# Designing a minibinder against a GRF-type domain-containing protein

Our target is a GRF-type domain-containing protein from Solanum, possibly a single domain of it.

Target sequence: MRSINLTNLCIEEDDYTTKKKVYCNHGLVVRLKTSWTSNNPGKRYWSCPYYGGPRSCNFWCWKDKENIDPRSKFVIPKLIQKLGELENIVESSQTSALHLNWLRLLKKLTSWEISNKMMIV

Starting minibinder: MRKRRREIRETKEDIKEVEEFIKELEERYKEIKKKKRRAKKRGNKEEEEELEEAAEHVRRIIRILRILKRLLTISFIILFLLR

Modelled complex:
């Protein structure tokens, strides 16, 4: 069952607080990612590109250090779960054209939000 | 048709709840920015920076919720078409 990839959602170029590239312990440039775990929804972090695998250097660093408010911790995971349930309903209905269009629309909306942030100076 | 009407209604309710939450956060953002301006006038740089970080956090949450609301709205339309 395919899920929306939210790892890159809401990533901003925060040049005022992160003016240098971030490197993991391998020396690889790492990009900013967004956590969607129930304890840290919407928190941004850097991690080794191989994190969780055998080649991982286990580098992990939170960019956002503030505690997430209780209501956001409750609401955001529920919305993500609801979107996953709706995706399953669309896929199981055997309306492949609508499912493919739904996935394409979600990708476009996600990409538009990222590009619009990057284009704003 | 059987479960679809319930899921359509629940999705519409979820969208409304997200809209209400966004409105609450927008008010909190305004309050934080107002407090930041007061801290700037007092010359308290540490308080000003803390309030700016808090405002940026709230702004990110609002943007996340707006994106999720758009996704729910698309899903509502698709469920309506499948009913």
């Amino acid at each position: 069952m395919r899920s929306i990839n939210l790892t890159n959602l809401c990533i901003e170029e925060d040049d005022y607080t992160t003016k240098k590239k971030v490197y993991c312990n391998h020396g690889l440039v790492v990009r900013l990612k967004t956590s969607w775990t129930s304890n840290n929804p919407g928190k941004r972090y850097w991690s080794c590109p191989y994190y969780g695998g055998p080649r991982s250097c286990n580098f992990w660093c939170w960019k956002d250090k503030e505690n997430i408010d209780p209501r956001s911790k409750f609401v955001i995971p529920k919305l993500i779960q609801k979107l996953g349930e709706l995706e399953n309903i669309v896929e199981s209905s055997q309306t492949s054209a609508l499912h493919l269009n739904w996935l394409r629309l979600l990708k476009k909306l996600t990409s538009w939000e990222i590009s619009n942030k990057m284009m704003i100076v | 048709m059987r479960k679809r009407r319930r899921e359509i209604r629940e999705t519409k309710e979820d969208i409304k709840e997200v809209e209400e939450f966004i409105k609450e956060l927008e008010e909190r953002y305004k309050e934080i920015k107002k407090k930041k301006r007061r801290a700037k006038k007092r010359g308290n740089k540490e308080e000003e920076e803390e309030l700016e970080e808090a405002a940026e956090h709230v702004r990110r949450i609002i943007r996340i919720l707006r994106i999720l609301k758009r996704l729910l709205t698309i899903s509502f339309i698709i469920l309506f078409l499948l009913r």

The structures and effects we discuss are a model's predictions, plausible but untested by experiment.

## The middle of the interface and its edges

We begin with I64L/L68K, in the binder's second helix. Ile64 rests against the target's Cys10, Trp36, Gly42 and Ile76, and binder Leu68 against target Leu79. The mutant is inferior by the score, so we keep the starting design. The model cannot place it reliably, perhaps because lysine brings a charge into a nonpolar contact, though reshaping position 64 could also matter.

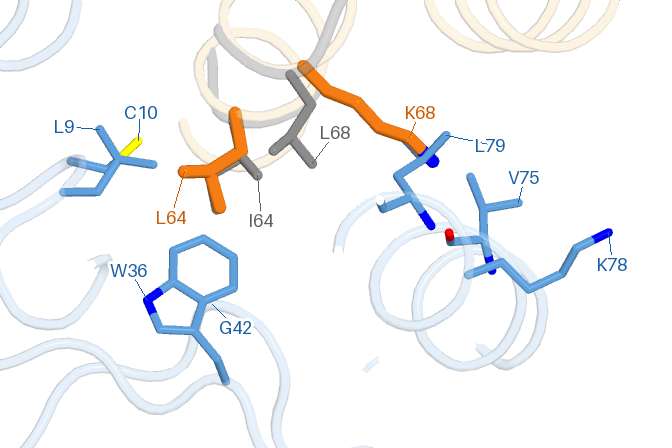
I64L/L68K on the earlier design's pose near target Cys10, Trp36 and Leu79, with old side chains gray, new ones orange and target residues blue. Throughout, dashed lines are the polar contacts of just the one model drawn; only those that persist from model to model count as bonds in the text.

Now consider E24K/A54L. Binder Glu24, in the first helix, forms a salt bridge with target Arg71, while binder Ala54 just grazes target Glu66. Predicted affinity decreases, and we set the pair aside. No dependable pose emerges, but a lysine facing an arginine would plausibly turn attraction into repulsion.

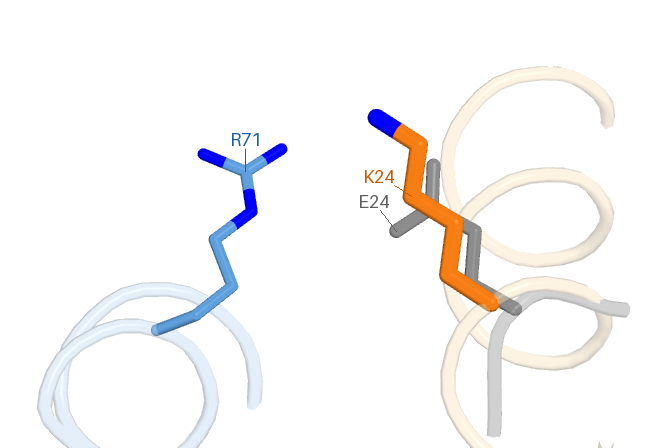
E24K beside target Arg71.

F21K/L71F/L82I alters three nonpolar contacts. Binder Phe21 lies against target Arg71, Ser72 and Val75; binder Leu71 against target Leu83, Leu106 and Leu109; and binder Leu82 against target Val90, Ser93, Thr95 and Leu98. This mutant is predicted to bind more weakly and is dropped. Its placement is uncertain, so contacts cannot tell us which substitution is responsible.

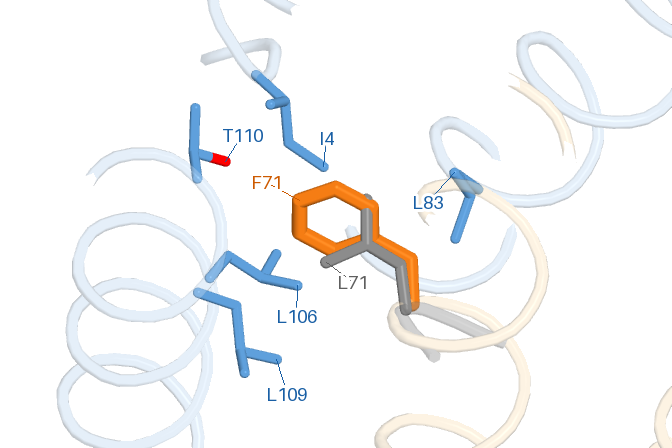
L71F on the earlier design's pose, with target Leu83, Leu106 and Leu109.

Next comes K3F/F21H/I67N. Binder Lys3 has no lasting partner, Phe21 sits as we just saw, and binder Ile67 touches target Leu9 and Glu113. Predicted affinity increases greatly, making this the best design so far.

The new His21 stays against target Arg71 and hydrogen-bonds to target Asp69 and Ser72. The new Asn67 bonds to the backbone of target Leu9, while Phe3 finds no steady contact. Elsewhere, binder Glu17 gains a salt bridge to target Lys78. Satisfying the target's polar groups probably helps, although we cannot credit any one substitution.

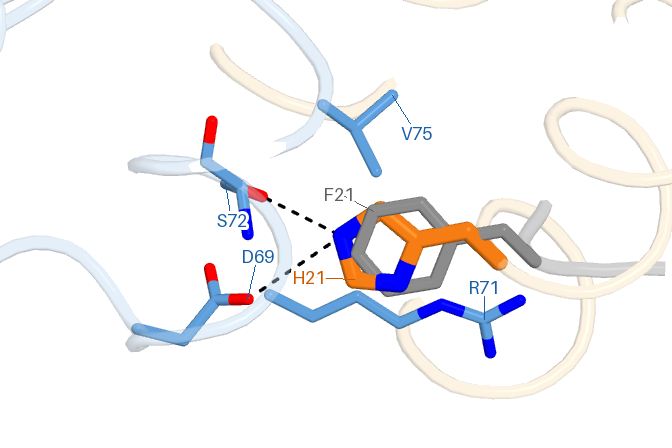
F21H among target Asp69, Arg71, Ser72 and Val75.

On that background we try E53R/L71R. Binder Glu53 makes no consistent contact, and binder Leu71 still meets target Leu83, Leu106 and Leu109. The mutant is superior by the score, and both substitutions carry forward.

The pose shifts. The binder's new Arg71 lies along target Leu83, forms a salt bridge with target Glu87 and hydrogen-bonds to the backbone of target Asn5. Arginine seems to suit this spot because its long stem keeps a nonpolar contact while its tip reaches polar partners. Binder Arg53 only brushes target Glu66, though its change of charge may contribute.

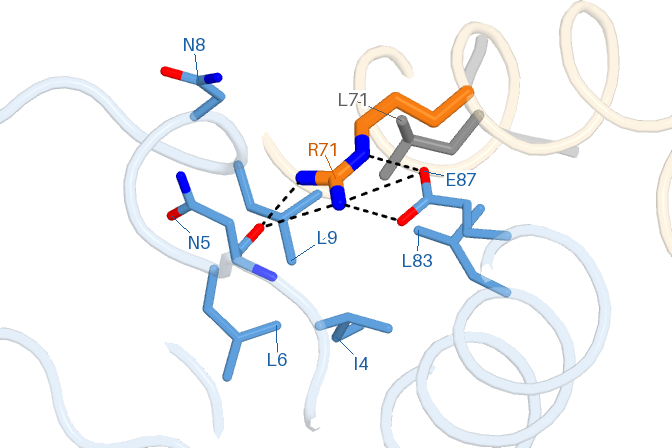
L71R near target Asn5, Leu83 and Glu87, with the old binder laid onto the new pose.

## Along the target's long helix

In M1G/L79M, binder Met1 starts out against target Ile89, and binder Leu79 against target Leu86, Ile89 and Val90. Predicted affinity is essentially unchanged, so the best design so far stands. Gly1 loses its contact and Met79 keeps only target Leu86, but gains elsewhere, such as binder Thr11 meeting that same leucine, may compensate.

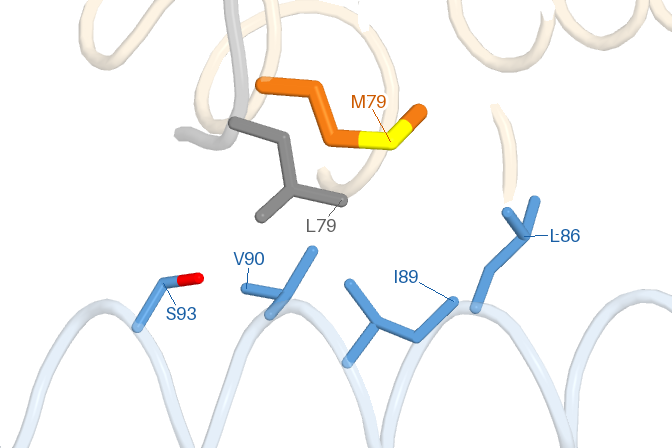
L79M facing target Leu86, Ile89 and Val90.

What about L65N/K69R? Binder Leu65 leans on target Ile76, and binder Lys69 has no regular partner. The two designs are about level by the score, and we keep the earlier one. Asn65 only skims target Val75 and Ile76, and Arg69 remains free, which suggests that this leucine's contact is dispensable.

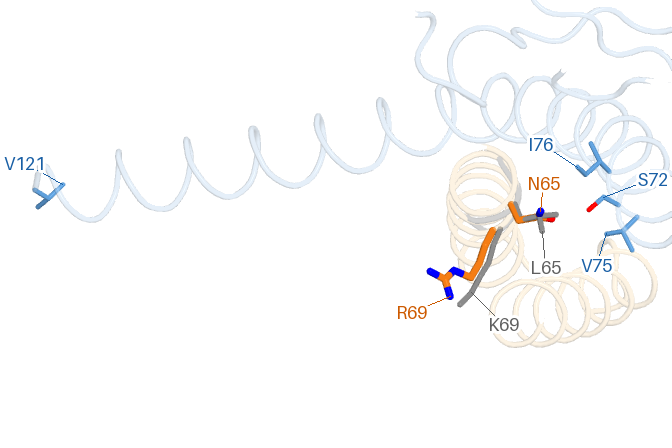
L65N/K69R with target Ser72, Val75 and Ile76.

E19D/L79A shortens binder Glu19, which has no stable contact, and binder Leu79, which covers target Leu86, Ile89 and Val90. The mutant is predicted to bind about as tightly and is not adopted. Asp19 stays unengaged, and Ala79 scarcely reaches target Ile89 and Val90. Apparently a large side chain is optional at binder position 79.

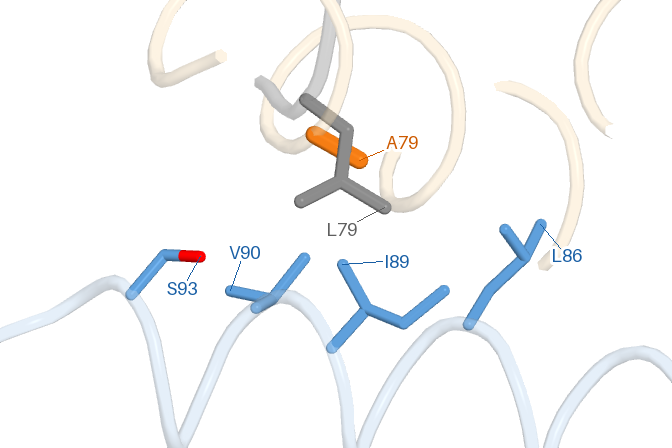
L79A opposite target Leu86, Ile89 and Val90.

## Around target Gly42 and Asp64

We turn to R60K/R63N. Binder Arg60 hydrogen-bonds to the backbone of target Ile11 and Gly42, forms a salt bridge with target Asp64, and lies against target Arg44 despite their like charges. Binder Arg63 touches target Ile11 and pairs with target Glu13. Here predicted affinity decreases, and neither substitution is kept.

Lys60 makes only glancing contacts, and Asn63 makes none that last. Lysine preserves the charge but probably cannot replace arginine's branched set of hydrogen-bond donors. The loss at position 63 could matter as well.

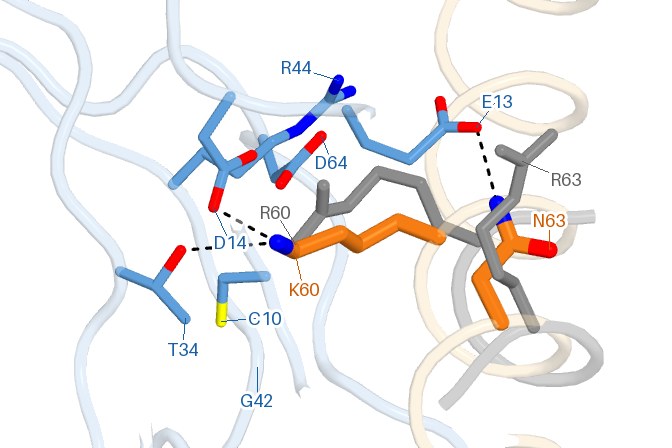
R60K/R63N near target Glu13, Gly42, Arg44 and Asp64.

R60L/K69Y/L72F replaces the same Arg60, the unengaged Lys69, and binder Leu72, which sits against target Leu79, Lys82 and Leu83. By the score, the mutant is inferior, so we leave it behind.

In a shifted pose, Leu60 touches target Asp64 and Ile68, Phe72 meets target Lys82, Leu83 and Leu86, and Tyr69 finds no partner. Both mutants lacking Arg60 lose its polar bonds, which points to their value, although neither isolates that position.

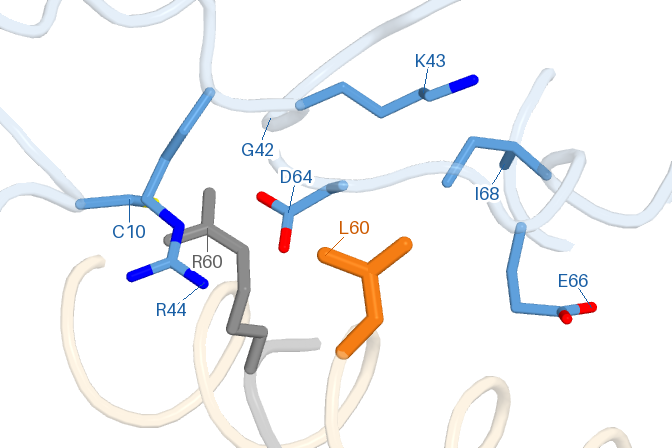
R60L with target Gly42, Arg44, Asp64 and Ile68.

## The binder's tail and first helix

In E20P/L82N, both original residues are marginal: binder Glu20 grazes target Arg71, and binder Leu82 now just reaches target Ala97. Predicted affinity holds steady, and the best design so far stays. Asn82 hydrogen-bonds to target Asn101, while Pro20 has no steady contact. Proline may disturb the first helix, where several contacts disappear, offsetting the new bond.

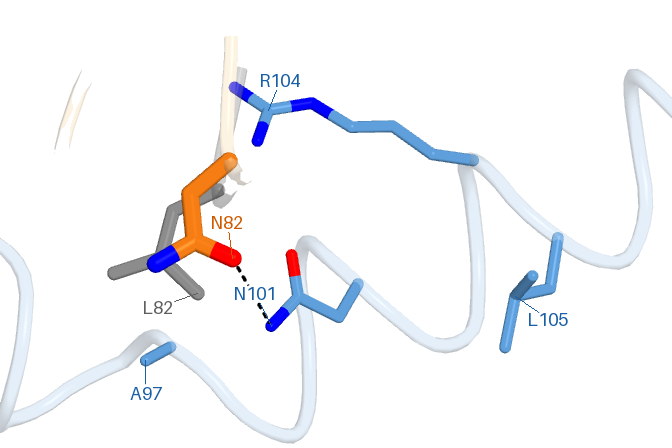
L82N near target Ala97 and Asn101.

Now take E17V/R53W. Binder Glu17 has its salt bridge with target Lys78, and binder Arg53 lightly touches target Glu66. The mutant is predicted to bind more weakly and is discarded. Val17 hardly reaches target Arg71, and Trp53 only brushes target Lys63. Lost charge attraction is one possible cause, and valine's poor fit to a helix is another.

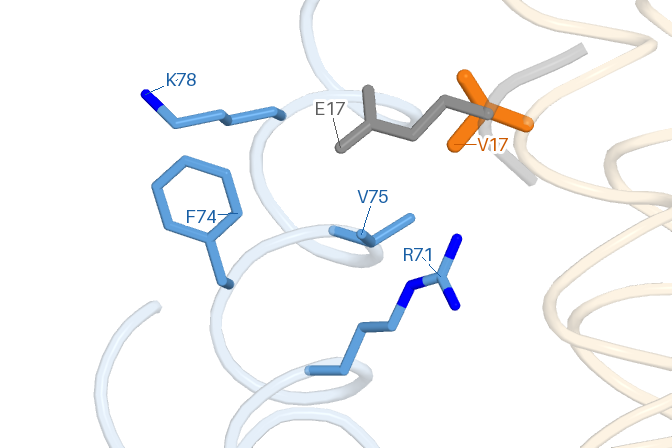
E17V alongside target Arg71, Val75 and Lys78.

With L81V/L82F, we change binder Leu81, which lacks a steady partner, and Leu82, at the fringe of target Ala97. There is no appreciable change by the score, so neither is retained. Val81 meets target Leu105 and Phe82 meets target Asn101, but these added tail contacts seem to count for little.

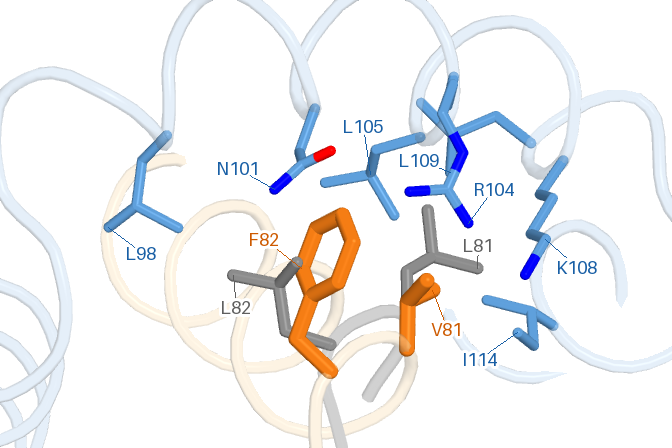
L81V/L82F near target Asn101, Leu105 and Leu109.

T73I/F80Y replaces binder Thr73 and Phe80, neither in sustained contact with the target. Predicted affinity stays about the same, and we move on without them. The new side chains do not engage the target either, which likely explains the result.

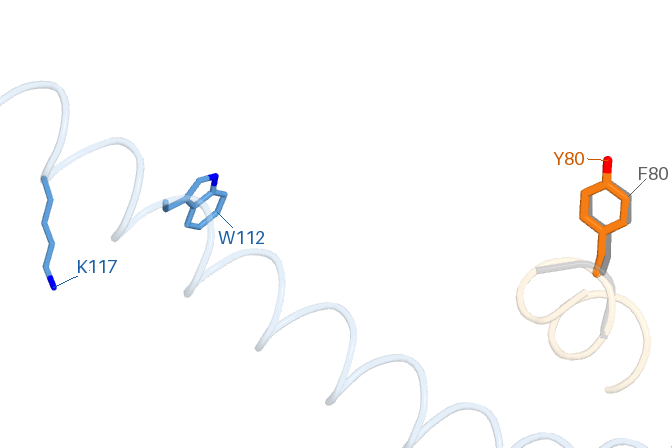
F80Y with target Trp112 and Lys117.

## From target Glu66 to Ile80

V18A/H57A trims two side chains. Binder Val18 rests on target Leu79, while binder His57 touches target Glu66 and Ile68 and bonds to the backbone of target Asn67. This mutant is predicted to bind more tightly and becomes the best design so far.

Ala18 barely reaches target Leu79, and Ala57 keeps only target Glu66, so the local contacts do not explain the gain. Elsewhere, the binder's Thr11, Glu17 and Ile61 settle against the target's Leu86, Val75 and Ile68, respectively. Smaller side chains may let the helices seat more comfortably.

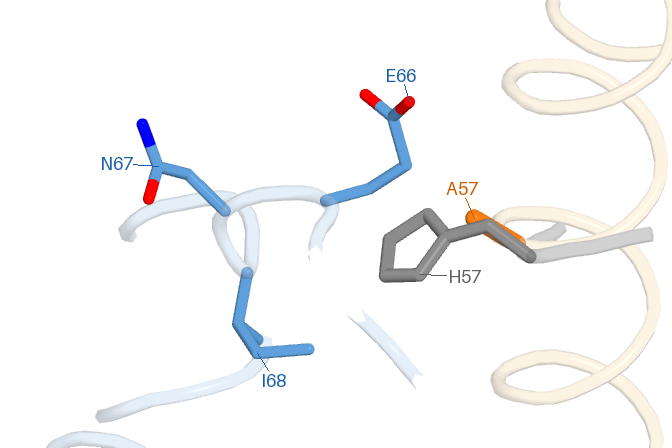
H57A beside target Glu66, Asn67 and Ile68.

Keeping both alanines, we try L25R/L68N. Binder Leu25 skims target Asp69 and Ser72, and binder Leu68 nestles among target Leu9, Leu79 and Ile80. Predicted affinity decreases sharply, and the mutant is rejected.

The model finds no trustworthy arrangement for the complex. As with the earlier lysine, a polar group at position 68 probably gives up water without finding a partner among these nonpolar side chains. Arg25 may share the blame.

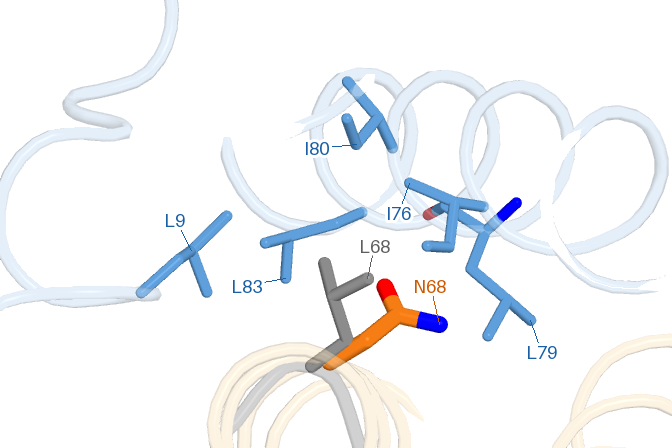
L68N on the earlier design's pose, among target Leu9, Leu79 and Ile80.

Consider E17Y/A54L. Binder Glu17 touches target Val75 and pairs with target Lys78, while binder Ala54 grazes target Glu66. The mutant is comparable by the score and is not carried forward.

Tyr17 lies against target Phe74 and Val75, perhaps making up for the salt bridge in a way valine could not. Leu54 still only grazes target Glu66. Its tolerance here suggests that E24K was the trouble in E24K/A54L, though the background differs.

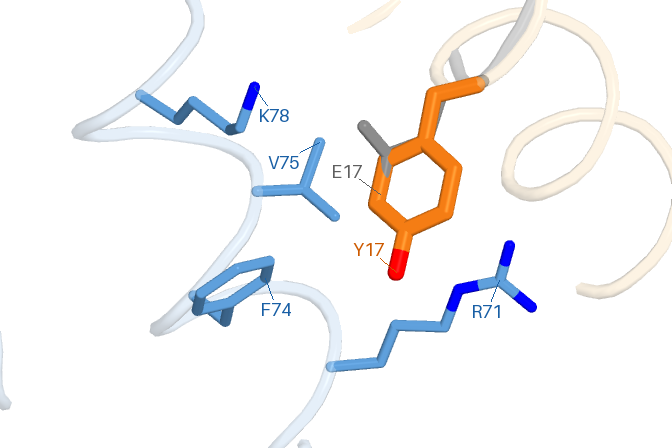
E17Y facing target Phe74, Val75 and Lys78.

## The whole interface

The best design overall carries K3F/V18A/F21H/E53R/H57A/I67N/L71R. It is far superior to the start by the score, and its interface is modelled with confidence.

Final sequence: MRFRRREIRETKEDIKEAEEHIKELEERYKEIKKKKRRAKKRGNKEEEEELERAAEAVRRIIRILRNLKRRLTISFIILFLLR

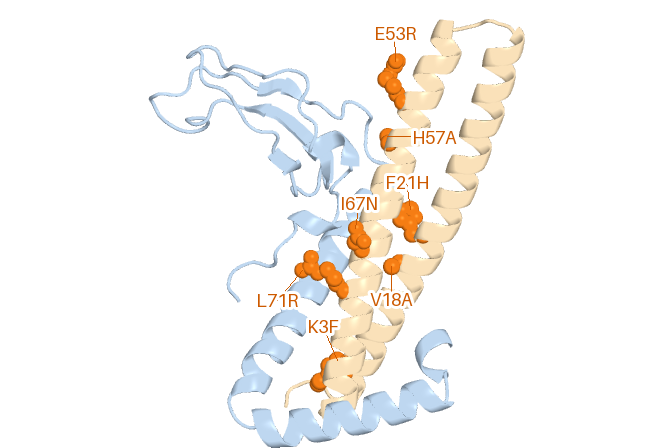
The final complex, with the target pale blue, the binder pale orange and side chains that differ from the start as orange spheres.

So what does this target want? The predictions favor a nonpolar center, with binder Ile64 against target Cys10, Trp36 and Ile76, and binder Leu68 against target Leu9, Leu79 and Ile80. Around it they favor polar side chains with specific partners: histidine at 21 for target Asp69 and Ser72, glutamate at 24 for target Arg71, arginine at 60 for target Gly42 and Asp64, asparagine at 67 for the target backbone at Asn8 and Leu9, and arginine at 71 for target Asn5 and Glu87.

Small residues at binder positions 18 and 57 are favored together, while positions 79 to 82 appear permissive. The predictions argue against a polar or charged residue at 68, a positive charge at 24, and giving up the arginine at 60. Since every mutant combines substitutions, each of these preferences remains an inference.